A tryptophan on one helix of the ribonuclease VapC from Micrococcales is the landmark of this binding site. Methionines and a phenylalanine add to the nonpolar surface around it, and arginines and glutamates line its edges. The binder is a small helical protein of 88 residues. All structures here are modeled, so every effect on binding is a prediction, never a measurement.

Target sequence: MAARESADARIGPPHRRNRSHHRREPDRGRVIYVDSCLVIYAVERDDDLGDRTRRVLAETDSPLAASPLVMLEAMVGPMRGRHAEAQMRMWSTFRRFEMLPVEPDAYLGAARLRARNPTLRTSDALHLAVAQLAGCSRLWTNDSRLAAIAPEFAVDALRSA

Starting binder: DDDDDDKKKLKKAVKKALKYIFKLLKKNGASAQDLFIARQFIQMLDEVLDDDPKLTKDEIKKYVKNFAEMFGKDDDLGDILDDFFDDV

The binder's second helix lies across the target's Trp91, reaching target Met99 at one end and Arg82 at the other. Its third helix runs alongside, meeting target Met88, Ser92 and Arg95. Each mutant is made from, and compared with, the best design so far, called the parent.

## N66R/F84Y

Binder Asn66, on helix 3, and Phe84, on helix 4, make no lasting contact with the target. Replacing both is predicted to improve binding, and this mutant becomes the parent. Arg66 forms a salt bridge with target Glu85 and rests against Met88, while Tyr84 stays off the interface. The charge pair is a tempting explanation, but this mutant cannot separate the two replacements.

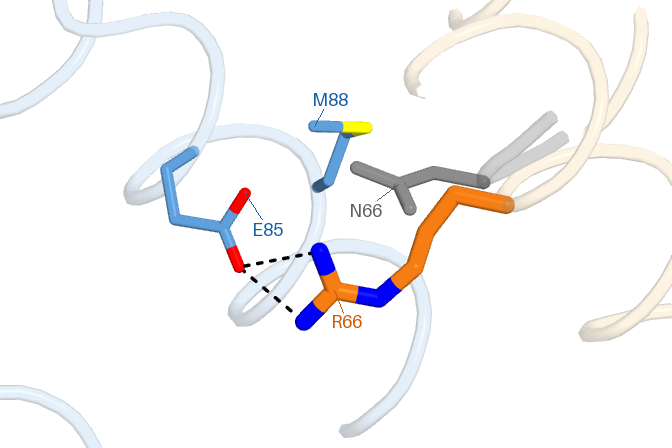
N66R by target Glu85 and Met88, with the old binder laid onto the new pose; the old side chain is gray, the new one orange and target residues blue. In every panel, a dashed line is a polar contact in that particular model; some don't hold up in repeat predictions, and the text doesn't count them.

## M70R/F71Y

On helix 3, Met70 lies against target Ser92 and Arg95 and hydrogen-bonds to Arg95 through its backbone, and binder Phe71 also leans on Arg95. Predicted binding is far weaker for the mutant, so the parent stays. No reliable bound arrangement emerges. An arginine beside Arg95 could be repelled, though the added hydroxyl at 71 may contribute too.

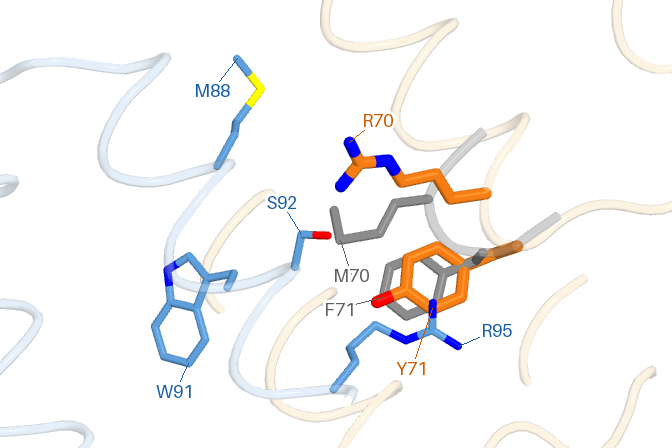
M70R/F71Y laid onto the parent's pose, with target Met88, Trp91, Ser92 and Arg95.

## F36H/R66K

Phe36, on helix 2, covers target Met71 and Trp91, while Arg66 engages target Glu85 and Met88. This pair is expected to reduce affinity and is dropped. Lys66 keeps the arginine's contacts, but His36 loses Trp91 and only grazes Met71. That points to the smaller, more polar ring as the likelier cause.

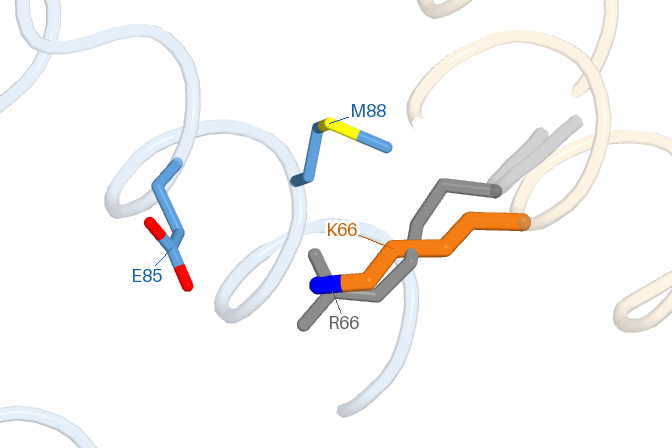
R66K with target Glu85 and Met88.

## F36Y

Here Phe36 alone is replaced, again at its contact with target Met71 and Trp91. Predicted binding is essentially unchanged, and the parent keeps phenylalanine. Tyr36 touches the same residues, suggesting that the six-membered ring does the work and that there is room for a hydroxyl.

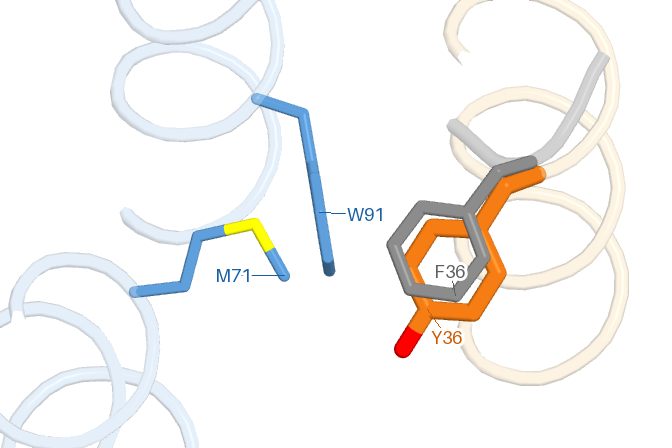
F36Y with target Met71 and Trp91.

## Q40L/M70D

Gln40, on helix 2, sits against target Trp91, and Met70 against target Ser92 and Arg95. The mutant is expected to be a much weaker binder and is discarded. Its placement on the target is uncertain. Aspartate might seem a good partner for Arg95, but it gives up methionine's long nonpolar reach and is costly to shield from water. Leu40 could share the blame.

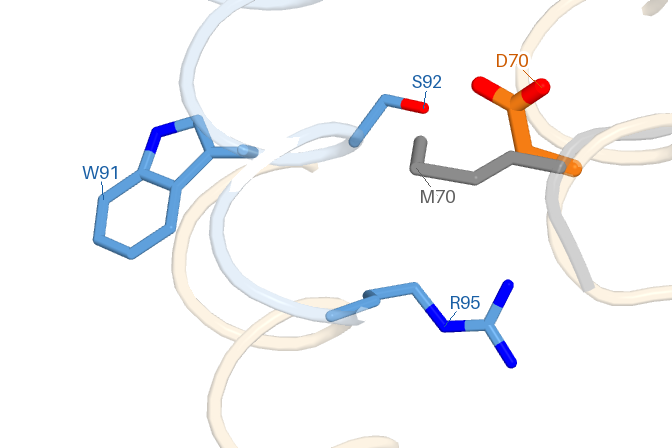
M70D laid onto the parent's pose, with target Trp91, Ser92 and Arg95.

## Q40R/Y63N

This mutant changes Gln40, beside target Trp91, and Tyr63, which lies on target Ala84 and Met88 from helix 3. Together the replacements are predicted to impair binding, and neither is kept. The model settles on no dependable pose. Losing the ring at 63 may uncover a nonpolar patch, or a long, charged side chain may fit poorly at 40.

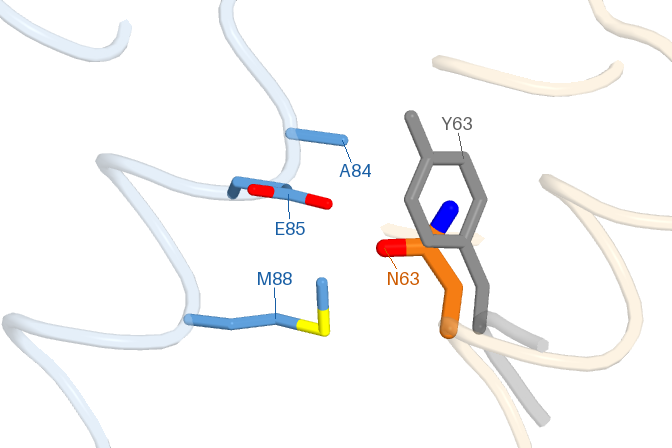
Y63N with target Ala84, Glu85 and Met88.

## F36I/R66Y

Phe36 starts on target Met71 and Trp91, and Arg66 on target Glu85 and Met88. With both replaced, predicted binding is weaker, so the parent stands. Tyr66 still touches Met88, and binder Lys62 takes over the salt bridge to Glu85. Ile36, like histidine earlier, loses Trp91 and merely brushes Met71. If that is the cause, position 36 needs the reach of a large ring as well as hydrophobicity.

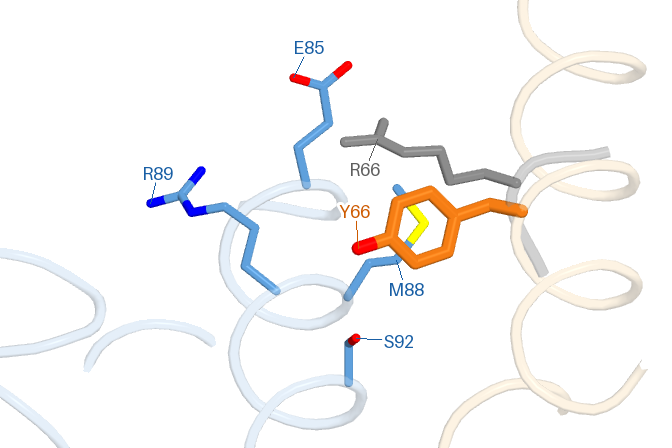
R66Y with target Glu85, Met88, Arg89 and Ser92.

## I37K/Y63F

Ile37, on helix 2, nestles among target Trp91, Phe94 and Arg95, while Tyr63 meets target Ala84 and Met88. The pair is predicted to diminish binding sharply and is not carried forward. No trustworthy complex is obtained. Since Y63F only removes a hydroxyl, suspicion falls on Lys37, which would put a positive charge in a nonpolar niche next to an arginine.

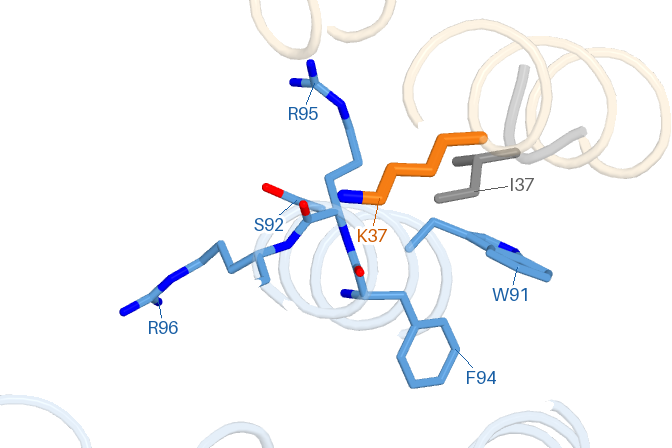
I37K laid onto the parent's pose, with target Trp91, Ser92, Phe94, Arg95 and Arg96.

## R66S

Arg66, which pairs with target Glu85 and touches Met88, is cut back to serine. Expected affinity hardly moves, and the parent retains arginine. Ser66 has no salt bridge and only skims Met88. The charge pair therefore seems to be worth little, as is common when water can compete for both partners.

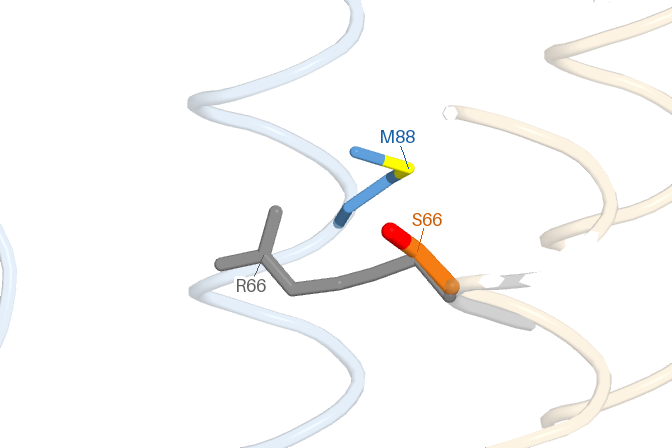
R66S by target Met88, with the old binder laid onto the new pose.

## F41P/F71A

Phe41, midway along helix 2, contacts target Met88 and Trp91, and binder Phe71 contacts target Arg95. This mutant is expected to be a weaker binder and is set aside. Pro41 keeps only Met88, Ala71 falls out of contact, and the binder shifts. Gln33 loses its hydrogen bond to target Phe94, Phe36 leaves Trp91, and Arg66 leaves Met88. Proline, which lacks a backbone NH, may distort the helix, but the missing ring at 71 could also matter.

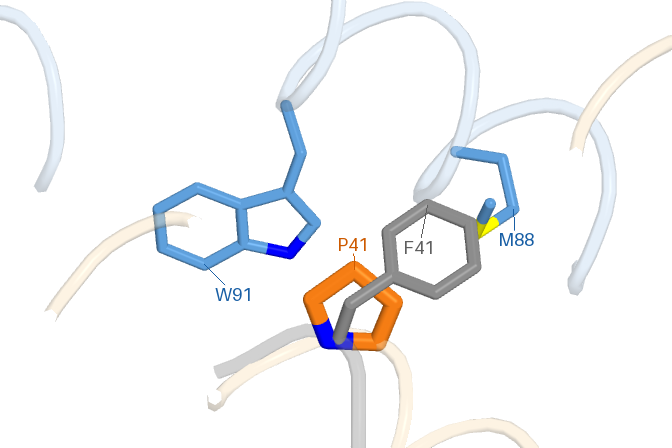
F41P with target Met88 and Trp91.

## F41V

Phe41, against target Met88 and Trp91, now becomes valine with nothing else changed. The replacement is predicted to boost binding substantially, making this the new parent. Val41 touches the same residues, while target Met88 gains contact with binder Met70 and loses it with Arg66. Perhaps the phenyl ring is too bulky here, and valine lets the helices settle more snugly while preserving the backbone hydrogen bond that proline cannot make.

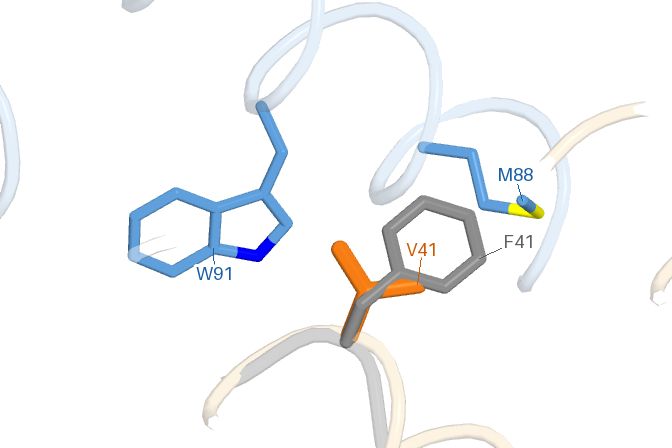
F41V with target Met88 and Trp91.

## I37K/M70I

In this parent, Ile37 touches target Trp91, Phe94 and Arg95, and Met70 spans target Met88, Ser92 and Arg95. Replacing them is expected to reduce affinity greatly, and the parent is retained. The binder finds no convincing position. Both mutants carrying Lys37 fare badly, which strengthens the case against a charge there, although the shorter, branched Ile70 may add its own penalty.

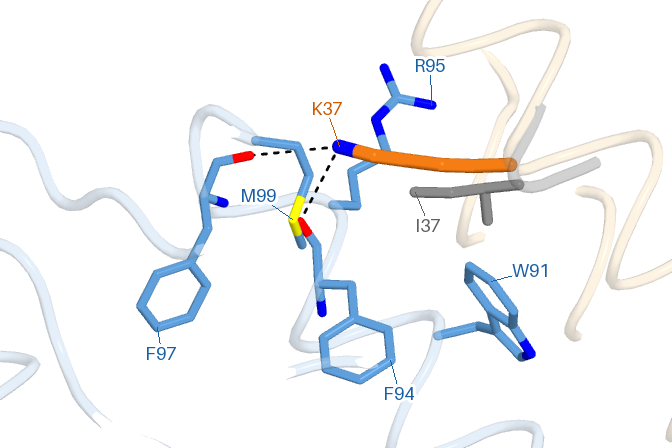
I37K with target Trp91, Phe94, Arg95, Phe97 and Met99.

## Q33E

Gln33, early in helix 2, hydrogen-bonds to the backbone of target Phe94, Phe97 and Met99 and also lies against Met99. Glutamate is predicted to impair binding and is not adopted. Glu33 holds on to Met99 alone, and binder Val41 and Met70 both lose target Met88. The shape is almost the same, so the likely difference is the amide NH2, which can donate hydrogen bonds to backbone carbonyls where a carboxylate cannot.

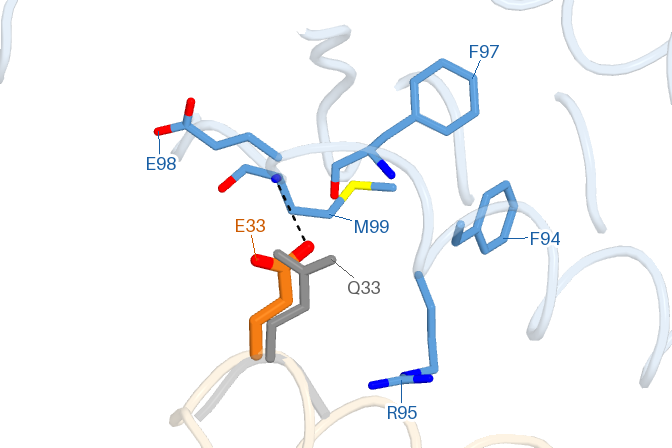
Q33E with target Phe94, Arg95, Phe97, Glu98 and Met99.

## V48Q/L49V

Toward the far end of helix 2, Val48 just reaches target Ala84, and Leu49 has no persistent target contact. The mutant is expected to enhance affinity and takes over as parent. Gln48 rests on Ala84 and hydrogen-bonds to the backbone of target Arg82, while Val49 remains away from the target. A longer polar side chain reaching the loop plausibly explains the gain, though an indirect effect of Val49 is not excluded.

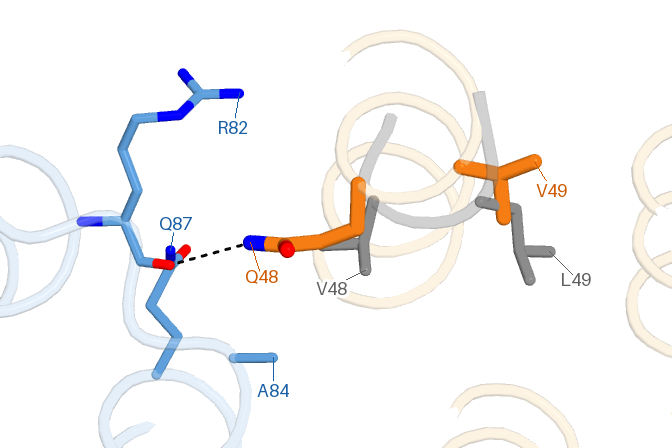
V48Q/L49V with target Arg82, Ala84 and Gln87.

## R66N

Arg66, now contributing only its salt bridge to target Glu85, reverts to the original asparagine. Predicted binding stays about the same, and arginine remains in the parent. Asn66 makes just a glancing contact with target Met88. As with serine, the bridge appears dispensable. The first mutant's gain may thus owe something to Tyr84, which the contacts do not explain.

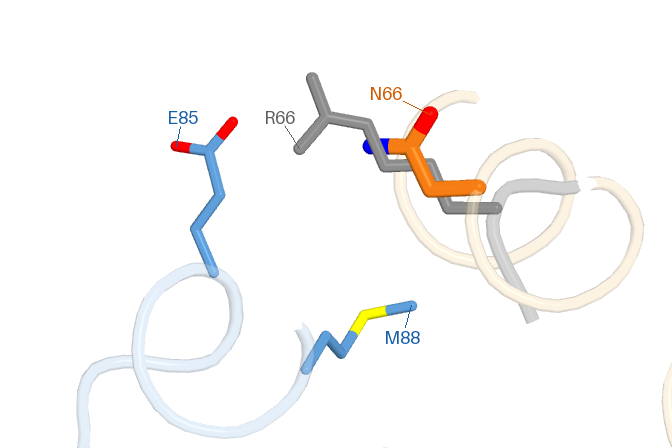
R66N with target Glu85 and Met88.

## Q33M/F67G

Gln33 bonds to the target backbone at Phe94, Phe97 and Met99, whereas Phe67, on helix 3, is only lightly in touch with target Met88. Predicted binding is much weaker after these replacements, and both are dropped. Met33 still lies against Met99 but makes none of the hydrogen bonds, Gly67 stays marginal, and binder Lys62 loses its salt bridge to target Glu85. The missing amide probably matters, and glycine may also loosen the helix and the binder's core.

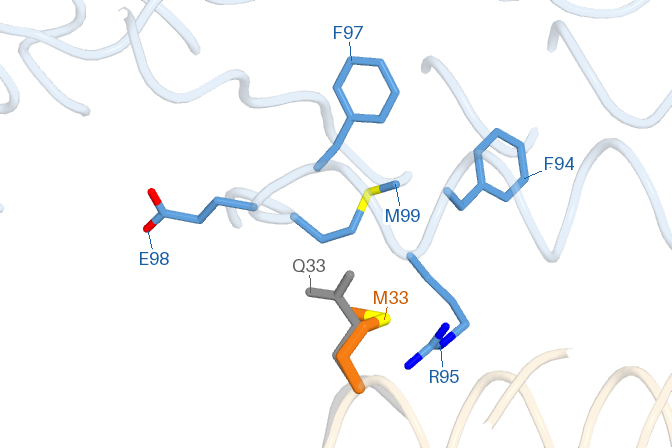
Q33M with target Phe94, Arg95, Phe97, Glu98 and Met99.

## I60V/Y63W

On helix 3, Ile60 makes no regular target contact, and Tyr63 now lies against target Ala84 and Glu85. This mutant is expected to be a stronger binder and replaces the parent. Trp63 covers Ala84 and Met88, while Val60 stays out of the interface. Binder Met44 gives up Met88, and Met70 no longer packs against target Arg95, though its backbone hydrogen bond persists. The broad indole may suit this nonpolar patch better, but its effect is not separated from that of Val60.

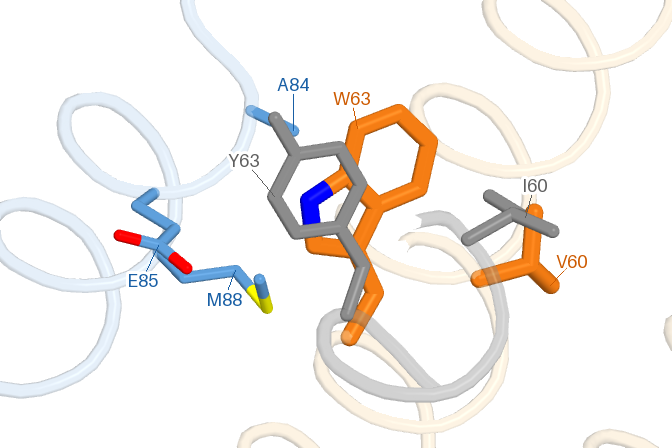
I60V/Y63W with target Ala84, Glu85 and Met88.

## What this target wants

The best design overall carries F41V/V48Q/L49V/I60V/Y63W/N66R/F84Y. Its interface is modeled with confidence, and its predicted binding is far stronger than that of the starting binder.

Final binder: DDDDDDKKKLKKAVKKALKYIFKLLKKNGASAQDLFIARQVIQMLDEQVDDDPKLTKDEVKKWVKRFAEMFGKDDDLGDILDDYFDDV

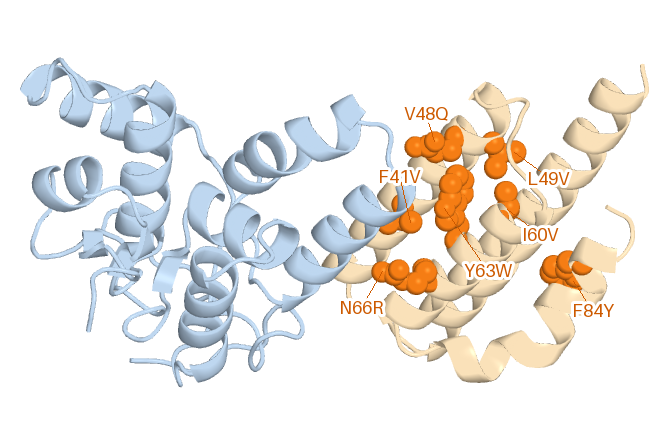
The whole final complex, with the target pale blue, the binder pale orange and side chains that differ from the start as orange spheres.

The predictions favor a closely fitted nonpolar center over target Met88 and Trp91. On the binder, that means phenylalanine or tyrosine at 36, isoleucine at 37 and, most clearly, a compact valine at 41. Helix 3 appears best served by a large aromatic at 63 and methionine at 70. Gln40 and Phe71 are worth keeping, although, like positions 37, 63 and 70, they are only ever changed alongside another residue.

At the ends of helix 2, the models favor glutamines that hydrogen-bond to the target backbone, with firm evidence at 33 and suggestive evidence at 48. Binder Asp34 and Asp51 pair with target Arg95 and Arg82 but go untested, and position 66 is permissive.

The predictions argue against glutamate at 33 and phenylalanine at 41. Less directly, they discourage charges at 37 or 70, histidine or isoleucine at 36, and proline or glycine within the contacting helices.